The binder covers a patch of 2-amino-4-hydroxy-6-hydroxymethyldihydropteridine pyrophosphokinase, from a Marinimicrobia bacterium, where two helices meet neighboring strands and loops. Every structure and binding outcome described here comes from prediction rather than measurement.

Target sequence: MTEPIQAFLSLGSNLGDPASQIHSALNKMRNHPLISVERLSALYRTEPVDAPGQSDFINCAVELFTDLNPESLLAVCLEIEEQSGRIRSGKKNAPRTLDIDIIFYGDVQLDTNTLRIPHPRYMNRRFVLEPLAEIAPNFICPDTGFTSAEALNRCGDRSRVELLESEVLA

The starting 68-residue minibinder, which serves as the first lead: QYRAFYTLEEVIEQLLKMLIEFMKQGHPGAKELYEEMIRYLEEGKDKAEIIRYFKRKIYSRKFREQVR

In silico complex, binder last:
Amino acid sequence: MTEPIQAFLSLGSNLGDPASQIHSALNKMRNHPLISVERLSALYRTEPVDAPGQSDFINCAVELFTDLNPESLLAVCLEIEEQSGRIRSGKKNAPRTLDIDIIFYGDVQLDTNTLRIPHPRYMNRRFVLEPLAEIAPNFICPDTGFTSAEALNRCGDRSRVELLESEVLA
Amino acid sequence: QYRAFYTLEEVIEQLLKMLIEFMKQGHPGAKELYEEMIRYLEEGKDKAEIIRYFKRKIYSRKFREQVR
Repeated sequence: MTEPIQAFLSLGSNLGDPASQIHSALNKMRNHPLISVERLSALYRTEPVDAPGQSDFINCAVELFTDLNPESLLAVCLEIEEQSGRIRSGKKNAPRTLDIDIIFYGDVQLDTNTLRIPHPRYMNRRFVLEPLAEIAPNFICPDTGFTSAEALNRCGDRSRVELLESEVLA
Repeated sequence: QYRAFYTLEEVIEQLLKMLIEFMKQGHPGAKELYEEMIRYLEEGKDKAEIIRYFKRKIYSRKFREQVR
């Protein structure tokens, strides 16, 4: 019987009622028998990075423990996105009802055709690093050896990330 | 295999099955936790609260270390 794995996710939405979309996704995660949500960041209002003219995003970070392997965790995340009405388009950075990214899965470093962990762009995404450093400032990023707080301090992304309010535990 | 969506009843059923599996593997605390979960259900406690409470215990380091 194996130890459950600590994982960190980043959630984001900029369509409809983004806070409601994130809350719904968190409820679905909480209602998964193999996922134990440990900690949630506050919600942040964030500037769209590569999508000029789009509305601001709402983002947060989630710490969880899971018995799912990385591919199964991804599959659950993708199904939650699908349920929220994710729009499939050929446009990078099109508006999204809900976006769920796996940032870390324990100390695993994985690079396959379907899944890259740590997330390949997290070091340059302030909207990932701000919420992550809020809930896990001392977590060691397995690819760099930096703590999450150090990764945030080194982040070159200057996009606006504003604390919106404290996340109320559901 | 990988379901994203469960009813509260289904989650409870799966958590009870996990505790039974821990008992089969000789976990020293699994029986007591299973019996406690049954008591919460019989007392009519809120299902979402039951899930949150027992899942936190099942996934705790203290509980998982006892499997060794």

Binder Y6, in the opening loop, rests against target H32 and P33. Is the Y6->R variant predicted to bind less or more avidly than the starting design?

Result: Far less avidly. No reliable binding arrangement emerges, which suggests that a flexible, charged arginine cannot replace an aromatic ring against histidine and proline.

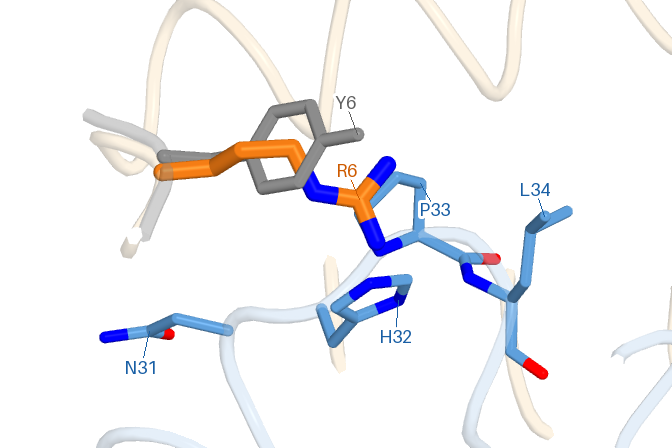
Y6->R is overlaid on the earlier pose near target N31, H32, P33 and L34, with the old side chain gray, the new one orange and target residues blue. Dashes in these pictures mark polar contacts in a single prediction; the text goes by what most predictions agree on, which may be fewer bonds.

Binder L8, in helix 1, only grazes target N31. Does L8->Q strengthen predicted binding?

Result: Yes, and this variant becomes the current lead. Glutamine also just grazes N31, while binder R52 gains contact with target A170. A polar residue may suit this rim position, though the contacts do not clearly explain the gain.

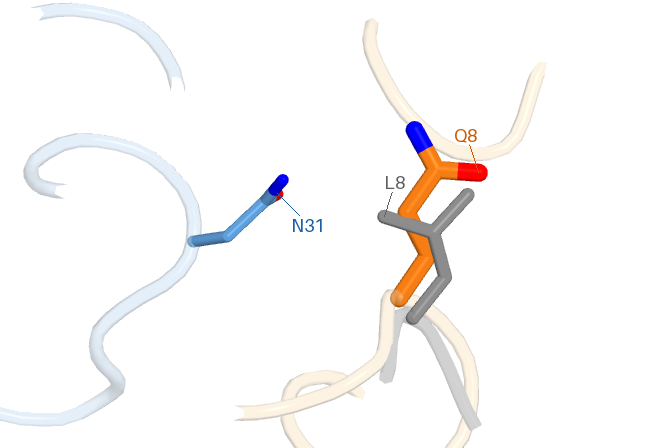
L8->Q is shown beside target N31.

Binder Y59, in helix 3, lies against target P4, L34, S36, F65, T66 and D67, hydrogen bonding to D67 and the P33 backbone. Does Y59->K weaken or strengthen the modelled association?

Result: It weakens it greatly, leaving the binder's placement uncertain. Lysine probably cannot reproduce the broad ring and its well-placed hydroxyl.

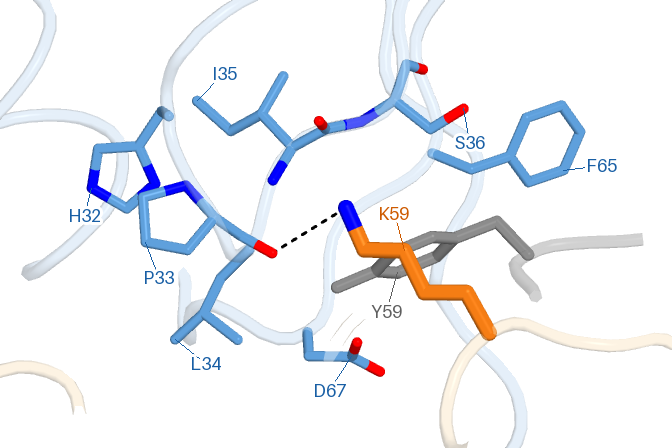
Y59->K is shown with target residues including P33, L34, S36, F65 and D67.

Binder R64, in helix 4, touches target P4, hydrogen bonds to the T2 backbone and forms a salt bridge with D67. Binder Y6 meets target H32 and P33. Should Y6->Q + R64->A be expected to bind less or more avidly than the current lead?

Result: Much less avidly, with no dependable model of the complex. Losing the ring, the salt bridge or both could be responsible.

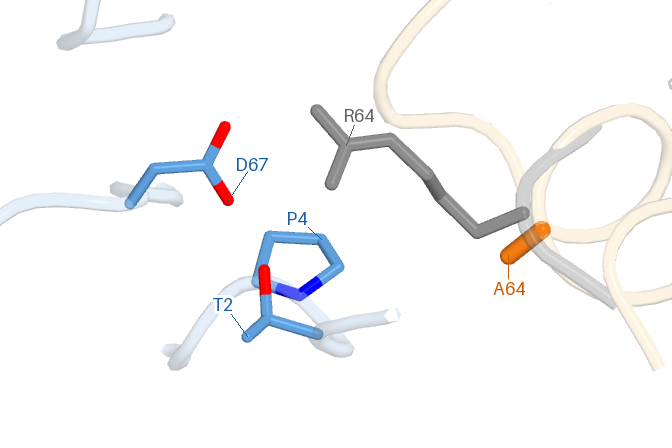
R64->A is overlaid on the earlier pose near target T2, P4 and D67.

Binder loop residue R3 makes a backbone hydrogen bond to target H32, and binder V11, in helix 1, touches target N31 and P33. Does R3->P + V11->T strengthen computed binding?

Result: No, it stays about the same, and the pair is not kept. Proline preserves the backbone bond. Threonine retains P33 and hydrogen bonds to the target N31 backbone, without a clear net benefit.

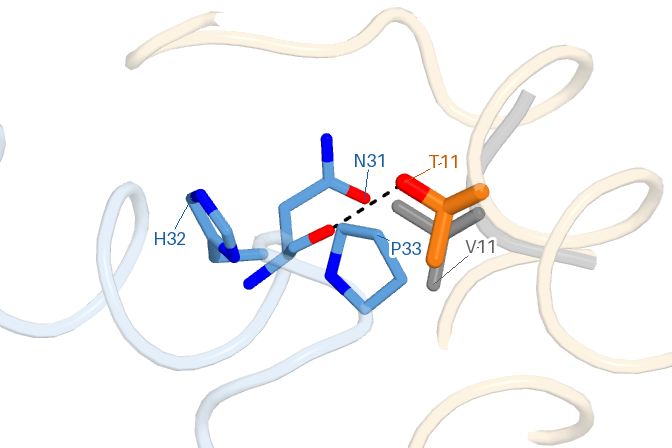
V11->T is shown with target N31, H32 and P33.

Binder R3 bonds to target H32 through its backbone, while binder Y59 spans the patch around target L34, F65 and D67. Does R3->Y + Y59->L weaken or strengthen the predicted association?

Result: It weakens it sharply, and no convincing pose remains. Leucine lacks tyrosine's reach and hydroxyl, a plausible cause, although the mutation at position 3 may contribute.

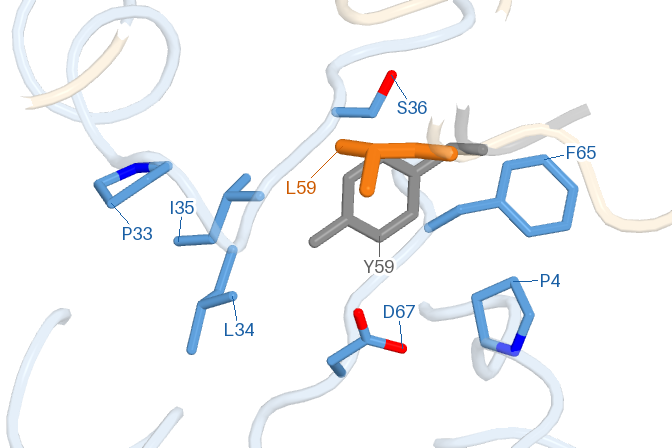
Y59->L is overlaid on the earlier pose near target residues including P4, L34, F65 and D67.

Binder F5, in the opening loop, nestles among target helix residues K28, E79, I80 and Q83. Is F5->R predicted to bind less or more avidly than the current lead?

Result: Far less avidly. Arginine merely brushes Q83. Despite its charged residues, this site seems to favor a ring against I80 and the surrounding side chains' hydrocarbon stems.

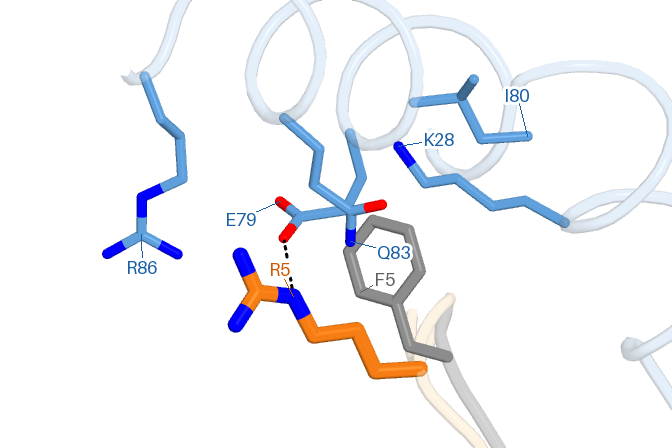
F5->R is shown with target K28, E79, I80, Q83 and R86.

Binder V11 contacts target N31 and P33. Does V11->T alone strengthen modelled binding?

Result: No, it is about unchanged, so valine stays. Threonine keeps P33 and bonds to the N31 backbone, and binder Y6 gains a backbone bond to N31. The cost of stripping water from the hydroxyl may offset these additions.

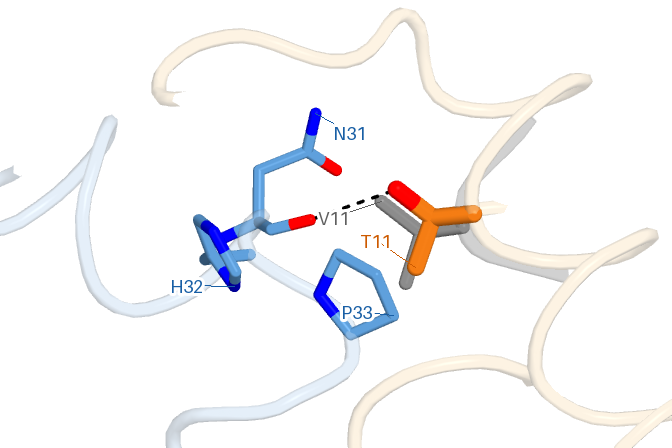
V11->T is shown beside target N31, H32 and P33.

Binder F5 sits among target K28, E79, I80 and Q83. Binder R52, in helix 3, touches target A170 and lies near the similarly charged target R30. Does F5->N + R52->I weaken or strengthen the computed association?

Result: It weakens it. Asparagine hydrogen bonds to Q83 and isoleucine leans on R30. The lost aromatic packing probably outweighs any relief from repulsion, but the two effects are not separated.

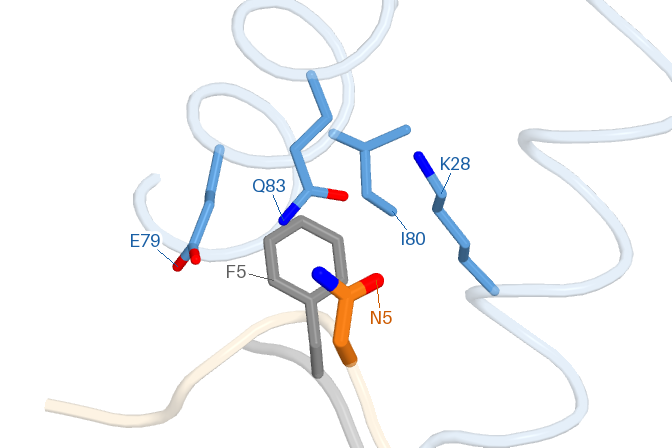
F5->N is shown with target K28, E79, I80 and Q83.

Binder E32, in helix 2, has no lasting target contact. Is E32->G expected to bind less or more avidly than the current lead?

Result: About equally avidly, and it is not adopted. Glycine makes no lasting contact either, so the position probably matters little to the interface.

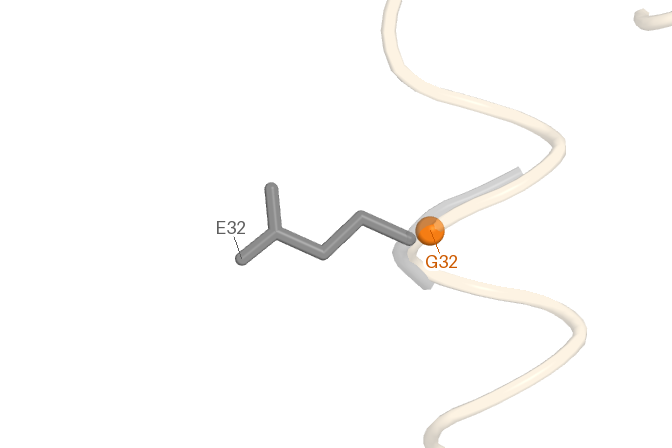
E32->G is shown with no target residue close enough to draw.

Binder Q14, in helix 1, touches target P33. Does Q14->F strengthen predicted binding?

Result: Yes, and it joins L8->Q in the current lead. Phenylalanine reaches both P33 and L34 on the target, likely covering this nonpolar stretch better than an amide can. Binder Y6 also gains a backbone bond to target N31.

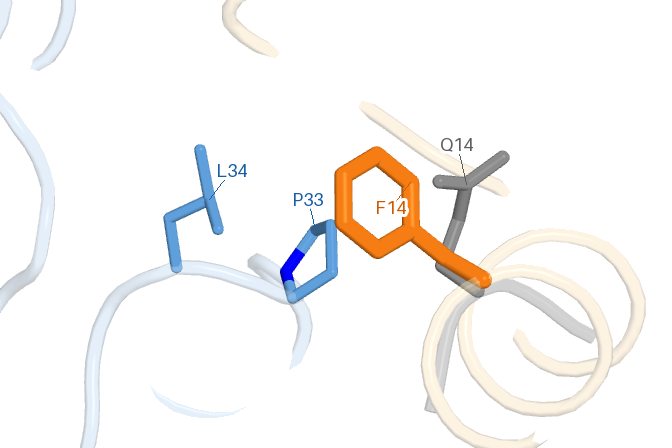
Q14->F is shown with target P33 and L34.

Binder Y6 now combines that backbone bond with packing against target H32 and P33. Does Y6->N weaken or strengthen the modelled association?

Result: It weakens it severely, and the binder cannot be placed reliably. As with arginine and glutamine here, the missing ring is a likely cause.

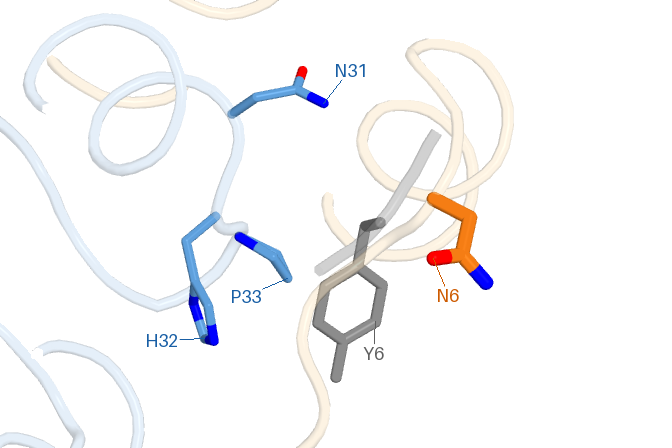
Y6->N is overlaid on the earlier pose near target N31, H32 and P33.

Binder R3 engages target H32 through a backbone hydrogen bond. Is R3->A predicted to bind less or more avidly than the current lead?

Result: Far less avidly. Alanine retains that bond, so the contacts leave the loss unexplained.

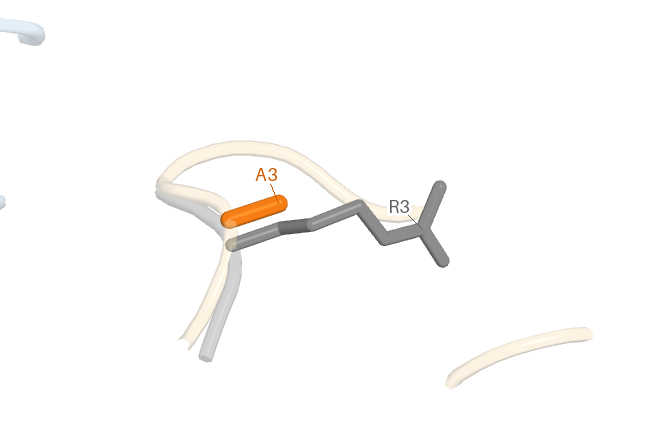
R3->A is shown with no target residue within drawing range.

Binder R3 has its backbone bond to target H32, whereas binder loop residue H27 makes no persistent target contact. Does R3->P + H27->N strengthen computed binding?

Result: Yes, and both enter the current lead. Proline keeps the bond, and asparagine makes no steady contact. Binder M18 gains packing with target L34, and binder Y59 bonds to that residue's backbone. Proline may stiffen the loop, but neither mutation is tested alone.

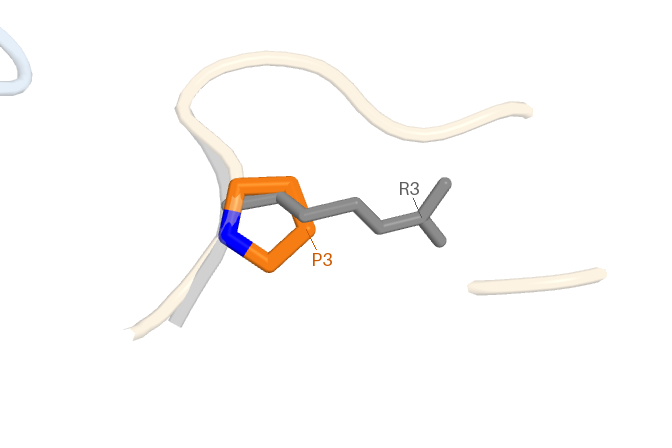
R3->P is shown with no target residue near enough to appear.

Binder R52 now just skims target A170, while binder Y59 packs broadly and hydrogen bonds to target P33, L34 and D67. Does R52->V + Y59->A weaken or strengthen the predicted association?

Result: It weakens it. Valine has no stable contact, and alanine only brushes target P4 and S36. Removing tyrosine's packing and bonds is the likelier cause, though valine may contribute.

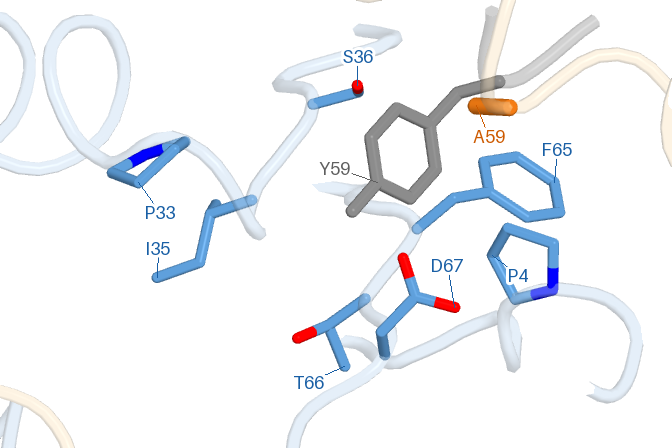
Y59->A is shown with target residues including P4, S36, F65 and D67.

Binder T7, in the loop before helix 1, makes no sustained target contact. Is T7->A expected to bind less or more avidly than the current lead?

Result: Less avidly. Alanine has no sustained contact either, so the interface offers no explanation. Threonine may cap the start of the helix, which alanine's side chain cannot do.

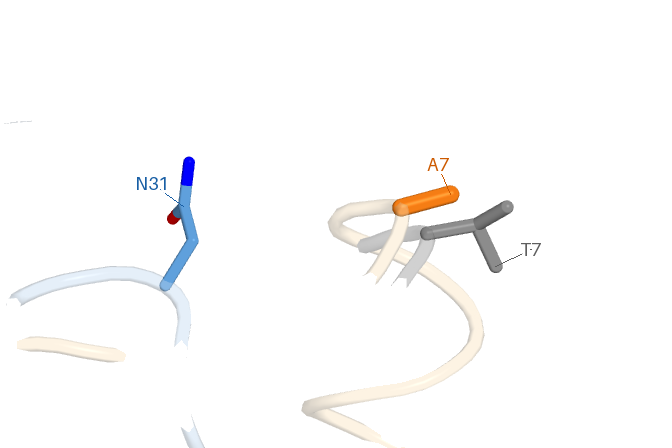
T7->A is shown near target N31.

Binder Q8 grazes target N31, binder V11 touches target N31 and P33, and binder L41, in helix 2, has no regular target contact. Does Q8->K + V11->T + L41->V strengthen modelled binding?

Result: Yes, and all three are kept. Lysine still only grazes N31, threonine bonds to the N31 backbone while retaining P33, and valine stays off the interface. V11->T alone is neutral in an earlier lead, so the gain may depend on its companions or the changed background.

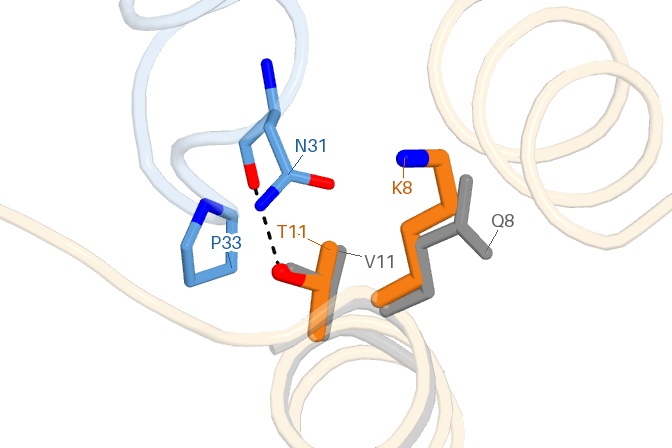
V11->T + Q8->K are shown with target N31 and P33.

This variant is the best overall, with a confidently modelled interface and far better predicted binding than the start. It carries R3->P + L8->K + V11->T + Q14->F + H27->N + L41->V.

Final sequence: QYPAFYTKEETIEFLLKMLIEFMKQGNPGAKELYEEMIRYVEEGKDKAEIIRYFKRKIYSRKFREQVR

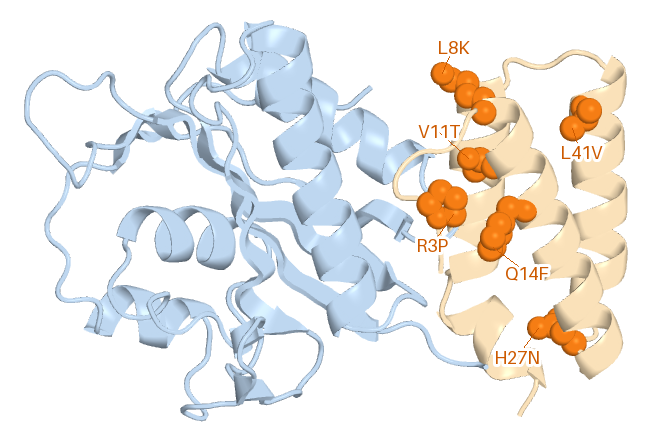
The whole final complex is shown with the target pale blue, the binder pale orange and side chains that differ from the start as orange spheres.

What does this target want from a binder? The predictions favor aromatic side chains at four binder positions: F5 against the target helices around I80, Y6 against target H32 and P33, F14 over target P33 and L34, and Y59 across the patch around target F65 and D67, where it also hydrogen bonds.

Polar contacts surround these rings. Binder K55 bonds to the backbone of target R30, H32 and I35, while binder R56 and R64 pair with target E38 and D67, respectively, although none of the three is tested alone. Binder position 8 accepts polar residues, and proline at 3 and threonine at 11 belong to favored combinations.

The predictions argue against trading the rings at binder positions 5, 6 and 59 for charged or smaller side chains, and against alanine at 3 or 7, where direct contacts give no warning of the cost.